Our target is OB0413, a putative metal-dependent hydrolase from Oceanobacillus iheyensis. The site is a largely helical surface, rich in charged and polar side chains, with a hydrophobic stretch of loop alongside.

Target sequence: MDVRFPIGKLQVPEKVTIEDIHEWLKQIETYTNRLGETVNSLNDEELSKTYREGSWDIRQLVHHIADSQLNMYQRLKLALTDESPTVPAFDQEKWAIQPDTNLPVETSIKMLEGINERIVSLGYRLTEEQLDQSFVHQINGEISVASKVAKLAWHEEHHLAHIKIALSNNSGS

The binder is a 123-residue nanobody, numbered sequentially rather than by an antibody scheme.

Starting sequence: QLQLQESGPGLVKPSETLSLTCTVSGGSISSGSYYWGWIRQPPGKGLEWIGHIYTSGSTYYNPSLENRVTISVDTSKNQFSLKLSSVTAADTAVYYCAREGYDIRWGYSFDYRGQGTLVTVSS

The two are predicted to dock like this:
Amino acid sequence: MDVRFPIGKLQVPEKVTIEDIHEWLKQIETYTNRLGETVNSLNDEELSKTYREGSWDIRQLVHHIADSQLNMYQRLKLALTDESPTVPAFDQEKWAIQPDTNLPVETSIKMLEGINERIVSLGYRLTEEQLDQSFVHQINGEISVASKVAKLAWHEEHHLAHIKIALSNNSGS
Amino acid sequence: QLQLQESGPGLVKPSETLSLTCTVSGGSISSGSYYWGWIRQPPGKGLEWIGHIYTSGSTYYNPSLENRVTISVDTSKNQFSLKLSSVTAADTAVYYCAREGYDIRWGYSFDYRGQGTLVTVSS
Repeated sequence: MDVRFPIGKLQVPEKVTIEDIHEWLKQIETYTNRLGETVNSLNDEELSKTYREGSWDIRQLVHHIADSQLNMYQRLKLALTDESPTVPAFDQEKWAIQPDTNLPVETSIKMLEGINERIVSLGYRLTEEQLDQSFVHQINGEISVASKVAKLAWHEEHHLAHIKIALSNNSGS
Repeated sequence: QLQLQESGPGLVKPSETLSLTCTVSGGSISSGSYYWGWIRQPPGKGLEWIGHIYTSGSTYYNPSLENRVTISVDTSKNQFSLKLSSVTAADTAVYYCAREGYDIRWGYSFDYRGQGTLVTVSS
């Protein structure tokens, strides 16, 4: 098992249906509570655990999940409101070491509560035509609304799997 | 231990409303980590998903039944319910209430289920 991709890489169907979107939204809808149940009671020693040598620790992973959902949610709305707008890449390694990542994980759980609720509400109202709207990533090229919804669901689960691997390890700080 | 128990009439007349309640013990129906749902098995057939409800009150129903189904929650009693209107003989089945949980390996599935209650639709 490759611990960097414990649930595999993101797989997006060639043709994404509204039913596919709804299945991903179900994952997003319960996610913030599932993450909170996993991390809200952890002490500083536990939050310092890593899923592999040199990886982010659990605290960094939780804050990264919130930062990524926020960023991707903004890109989703830009794709729906503008004609294929260009969005910048961001340096997630540098984001993960900013001073606000030392805050309690509860701050990012609160962010996710609002962000994921907004994503779910927006997602259930998407039309088939809107699934093909897109934005242009400076590095990754054109990315559709459909693909972004898939990524929103996958990325959260991907990092929850990392958190659970880290919690099963004896090699914390 | 989490337990789910169905209750309600076992006999319903055609055109009337089938009404069942699921009482949850050993866990909270208000949990935002789970969906709470109903499935049924008609005689000699496979399981059919009816629908589920989330703690927000949001419901999701099987499209083939959605205009006849209402699922609701009563958090003060730790219960959720099924109403299926305008029943016919085709609605005769064993009805189960269930919790739908997410597993990283298998996705969403019913991880806890009641023992089931037979509802017969008969004139």

All structures and outcomes here are computed, so better and worse refer to predicted interfaces, not measured affinities.

At the outset, the binder's Tyr35, Tyr54 and Tyr108 gather around target Lys26, Glu29 and Thr30. Ser33 in CDR1 hydrogen-bonds to target Glu37. From CDR3, Tyr102 meets target Gln27, Arg34 and Glu157, while Ile104 lies against target Ile7 and Ala161. Each design edits the best binder so far, which we call the reference.

## Design 1: Two aromatics in CDR1

We begin with Ser33Tyr and Tyr35Trp, and the design ranks far worse. Ser33 had its bond to target Glu37, and Tyr35 bonded to target Glu29 and the Lys26 backbone. The edited binder cannot be placed reliably. Larger rings may not fit so close to the helix, but we cannot separate the two edits.

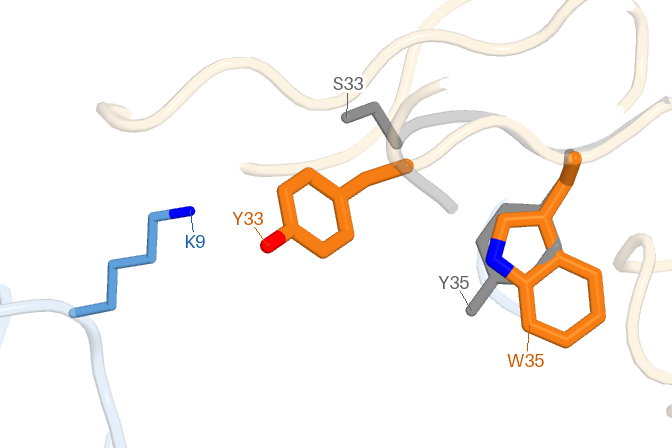
Tyr35Trp and Ser33Tyr, with the old binder overlaid on the new pose, old side chains in gray, new ones in orange and target Lys9 in blue. These views use one predicted model apiece and draw its polar contacts as dashes; the text goes by what most predictions agree on, which may be fewer bonds.

## Design 2: Positions 31 and 105

With Ser31Arg and Arg105Lys, the predicted effect is slightly positive. Serine only grazed target Glu37, whereas the long, positive arginine forms a salt bridge with it. Position 105 has no lasting contact either way, so the bridge is a plausible, unproven explanation. This becomes the reference.

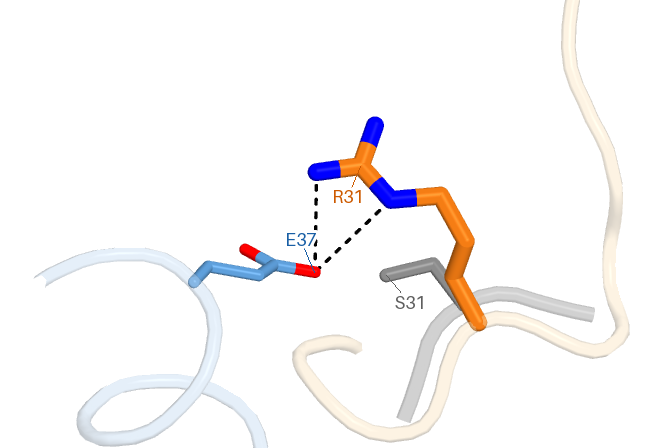
Ser31Arg beside target Glu37.

## Design 3: Moving an arginine

Next, Arg31Ser restores the serine and Ser56Arg puts an arginine in CDR2, a pair expected to enhance affinity. The bridge to target Glu37 disappears. Ser56 had brushed target Glu29, and Arg56 finds no steady partner, but binder Ser58 gains a hydrogen bond to that glutamate, so the benefit may be indirect. We carry both edits forward.

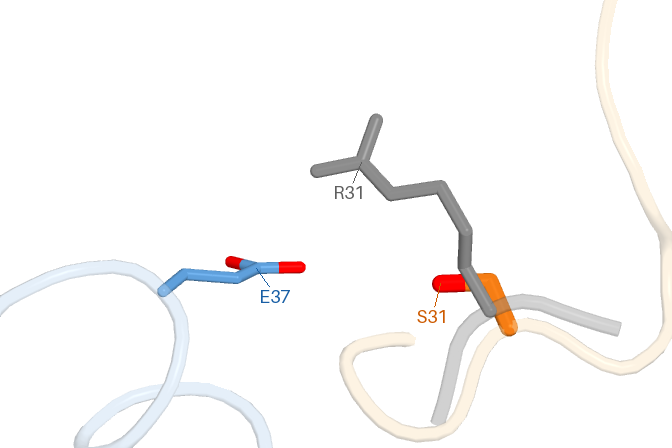
Arg31Ser beside target Glu37.

## Design 4: Positions 103 and 104

Asp103Ser with Ile104Phe ranks worse than the reference. Neither residue at 103 holds on to the target. Ile104 rested against target Ile7 and Glu157, while phenylalanine keeps only Ile7. Perhaps its flat ring fits this spot less well than the branched chain.

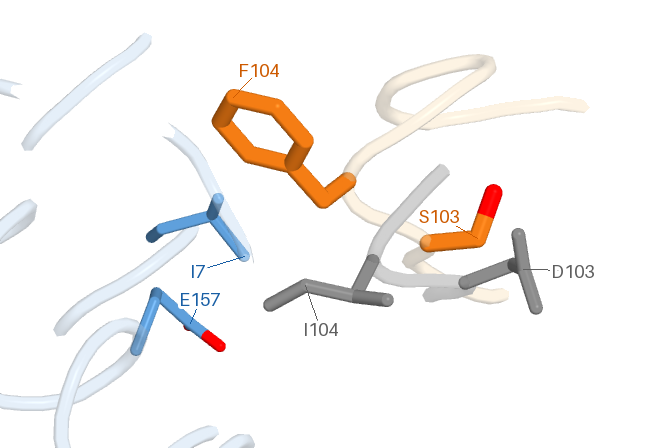
Ile104Phe and Asp103Ser, with target Ile7 and Glu157.

## Design 5: Polar substitutions

Together, Ser31Asn, Ser33Gln, Tyr34Thr and Tyr102Lys are expected to reduce affinity sharply. Ser31 and Tyr34 made only glancing contacts. Ser33, however, bonded to target Glu37, and Tyr102 bonded to target Gln27 while lying against Arg34 and Glu157. Disturbing those two is the likelier cause, although there is no trustworthy new pose to inspect.

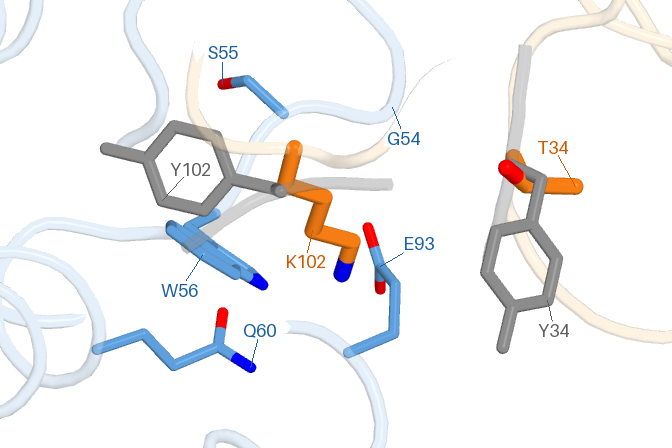
Tyr102Lys and Tyr34Thr, with the old binder overlaid on the new pose and target Gly54, Ser55, Trp56, Gln60 and Glu93 drawn.

## Design 6: Three edits in CDR3

Now Asp103Ser and Ile104Phe return with Trp106Arg, and the predicted effect is negative. Phenylalanine again keeps target Ile7 and loses Glu157, while positions 103 and 106 have no stable contacts before or after. Target Glu29 also loses its packing with binder Tyr35 and its bond to binder Ser58, suggesting that CDR3 edits can shift the other loops.

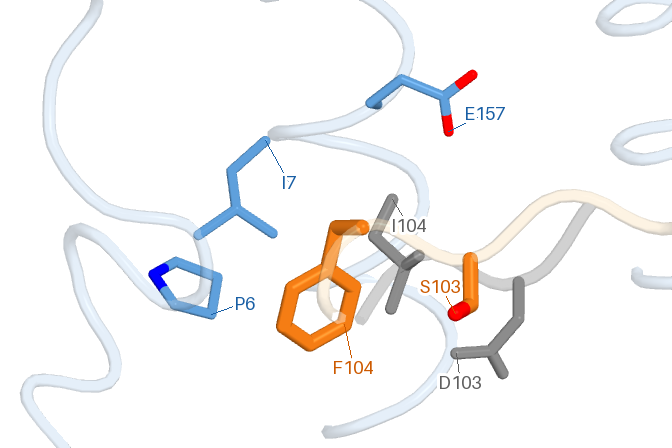
Ile104Phe and Asp103Ser, with target Pro6, Ile7 and Glu157.

## Design 7: A charge at 104

Ile104Arg, on its own, ranks worse. Arginine still leans on target Ile7 and trades Glu157 for Ala161, forming no salt bridge. We can infer that an unpaired charge is poorly suited to these nonpolar neighbours.

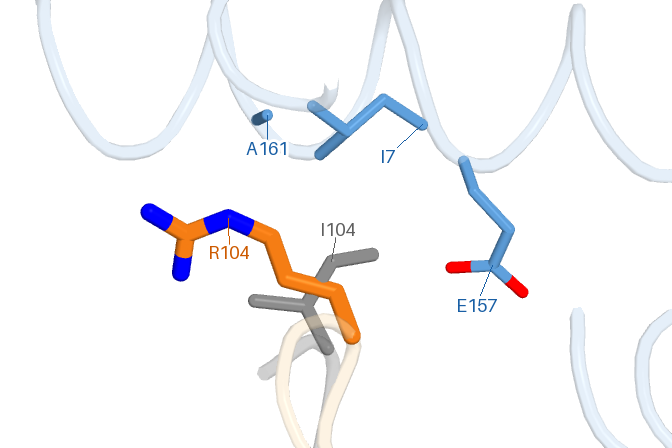
Ile104Arg among target Ile7, Glu157 and Ala161.

## Design 8: Across all three loops

For Gly32Tyr, Ser33Leu, Thr59Asn and Tyr102Ala, the predicted effect is strongly negative, and no dependable pose emerges. Gly32 skimmed target Glu29, Thr30 and Asn33, where a ring might be crowded, and Thr59 bonded through its backbone to target Tyr124. Leucine lacks the hydroxyl of Ser33, and alanine lacks the ring of Tyr102. Any of these edits could contribute.

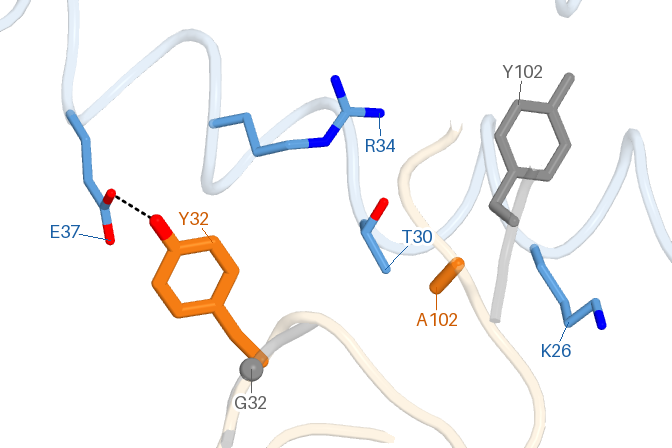
Tyr102Ala and Gly32Tyr, with the old binder overlaid on the new pose and target Lys26, Thr30, Arg34 and Glu37 drawn.

## Design 9: Position 55 and a stretch of CDR3

Here we have Thr55Tyr, Asp103Ser, Ile104Trp, Lys105Pro and Trp106Arg, and the set is expected to enhance affinity. Only position 104 touches the target steadily, with tryptophan keeping target Ile7 and giving up Glu157. The contacts alone do not explain the gain. The broad indole may cover Ile7 more fully, or proline may stiffen the loop. All five edits enter the reference.

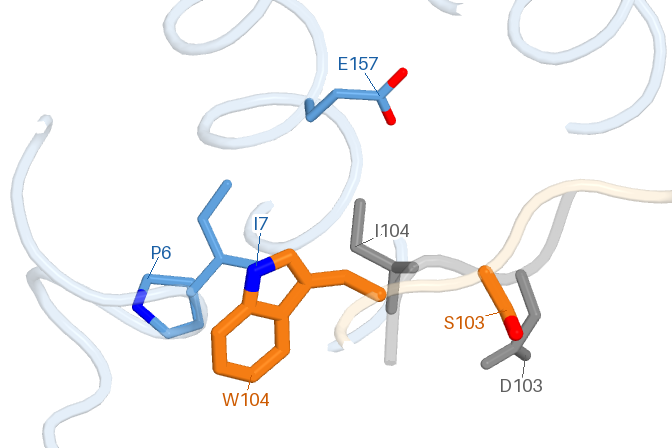
Ile104Trp and Asp103Ser, with target Pro6, Ile7 and Glu157.

## Design 10: Positions 52 and 104

His52Asp and Trp104Phe leave the ranking essentially unchanged. Histidine hardly reached target Lys26, but the negative aspartate forms a salt bridge with it, as does binder Glu100. Meanwhile, binder Tyr35 loses its bond to that lysine's backbone, and the smaller ring at 104 stays against target Ile7. Gains and losses may cancel, and we keep the reference.

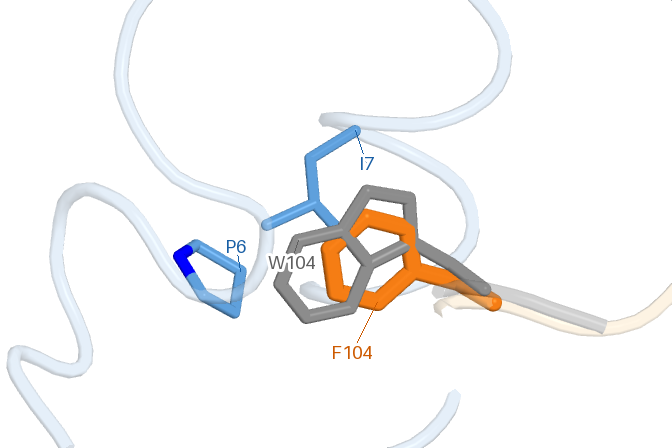
Trp104Phe beside target Pro6 and Ile7.

## Design 11: Positions 56 and 102

Arg56Lys with Tyr102Gly ranks far worse. In the current reference, Arg56 forms a salt bridge with target Glu117, which lysine does not keep. Glycine gives up the tyrosine's contacts with target Gln27, Arg34 and Glu157. Binder Tyr35, Tyr54 and Ser58 also lose hydrogen bonds, and new contacts from binder His52, Tyr60 and Ser103 apparently cannot compensate. The missing ring is a likely cause, though it is not isolated.

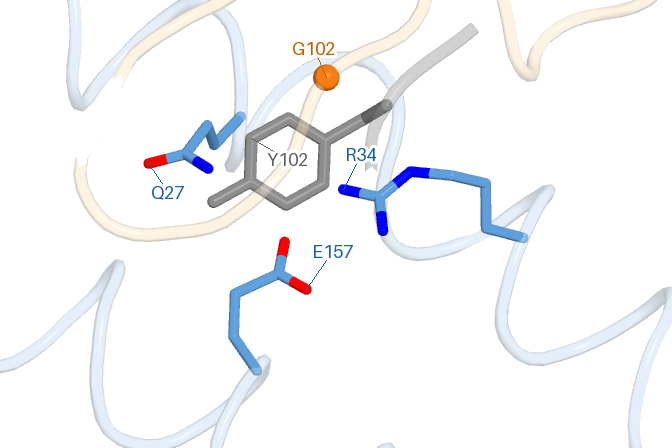
Tyr102Gly, with target Gln27, Arg34 and Glu157.

## Design 12: Positions 104 and 106

Pairing Trp104Phe with Arg106Ser is expected to reduce affinity. Position 104 still meets target Ile7, and 106 remains without a steady partner. Elsewhere, binder Tyr108 settles against target Thr30, but the Tyr35 bond to the target's Lys26 backbone and the Arg56 bridge to target Glu117 both disappear. Those indirect losses may account for the drop.

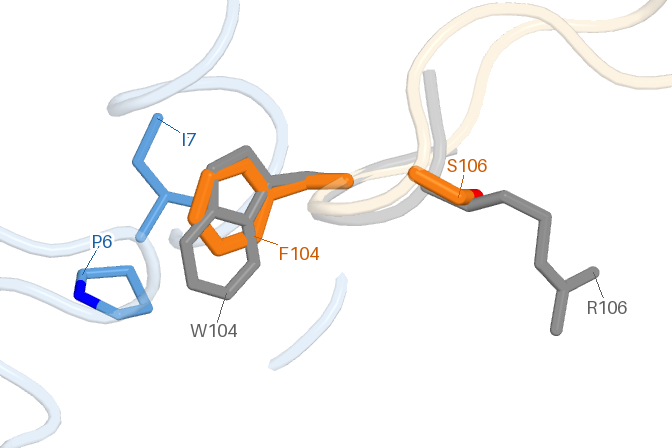
Trp104Phe and Arg106Ser, with target Pro6 and Ile7.

## Design 13: Threonine and phenylalanine

The predicted effect of Ser103Thr and Trp104Phe is strongly negative. The contacts offer no explanation, since 103 stays unengaged and 104 still touches target Ile7. Conceivably, threonine's branched side chain changes the loop's preferred shape.

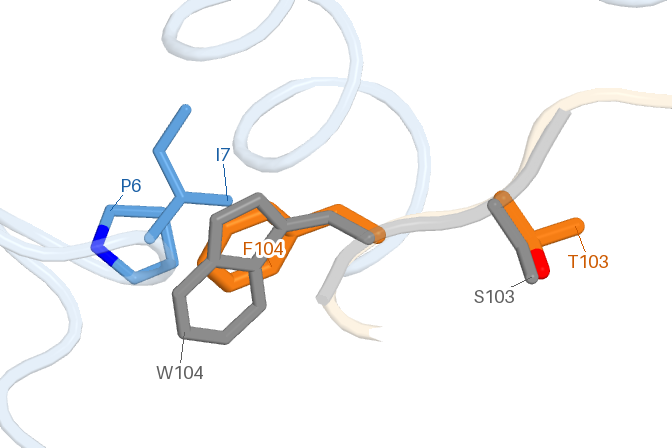
Trp104Phe and Ser103Thr, with target Pro6 and Ile7.

## Design 14: Aspartate and phenylalanine

Ser103Asp and Trp104Phe give a design that ranks far worse. Where serine had no steady contact, aspartate just grazes target Lys164, and the ring at 104 remains against target Ile7. Such small contact changes do not explain so large a drop, which may reflect the loop's conformation.

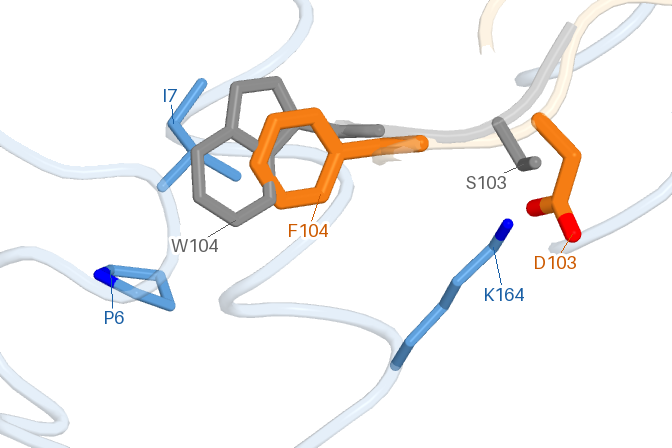
Trp104Phe and Ser103Asp, with target Pro6, Ile7 and Lys164.

## What this target wants

The best overall is design 9, which ranks far better than the start, with a moderately confident predicted interface. Relative to the start, it carries Thr55Tyr, Ser56Arg, Asp103Ser, Ile104Trp, Arg105Pro and Trp106Arg.

Final sequence: QLQLQESGPGLVKPSETLSLTCTVSGGSISSGSYYWGWIRQPPGKGLEWIGHIYYRGSTYYNPSLENRVTISVDTSKNQFSLKLSSVTAADTAVYYCAREGYSWPRGYSFDYRGQGTLVTVSS

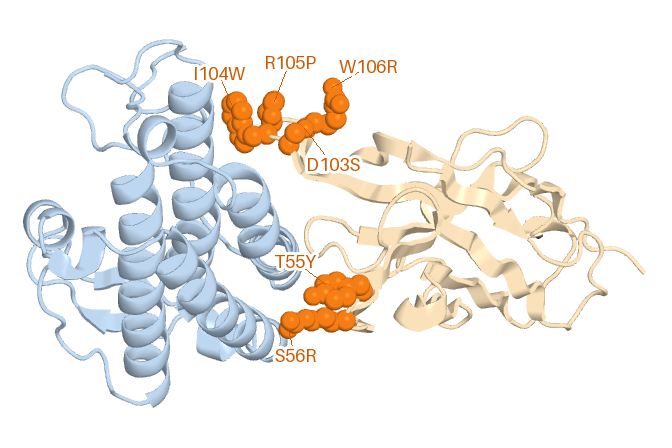
The final complex, with the target pale blue, the binder pale orange and side chains that differ from the start as orange spheres.

The predictions favor tyrosines that offer both a flat surface and hydrogen bonds: Tyr35, Tyr54 and Tyr108 around target Lys26, Glu29 and Thr30, and Tyr102 against target Gln27, Arg34 and Glu157. Small hydroxyl side chains complete the polar face, with Ser31 and Ser33 bonding to target Glu37 and Ser58 to target Glu29. Arg56 supplies a positive charge for target Glu117.

Against target Ile7, they favor a hydrophobic residue at 104, in the best case tryptophan accompanied by Ser103, Pro105 and Arg106. That loop is best treated as a package, because its members are never tested singly.

They weigh against arginine at 104, and no design with phenylalanine there improves on its reference. The largest predicted losses come from combinations that enlarge Ser33, replace Tyr102, or change Ser103 and Trp104 together, so those are the edits to avoid first.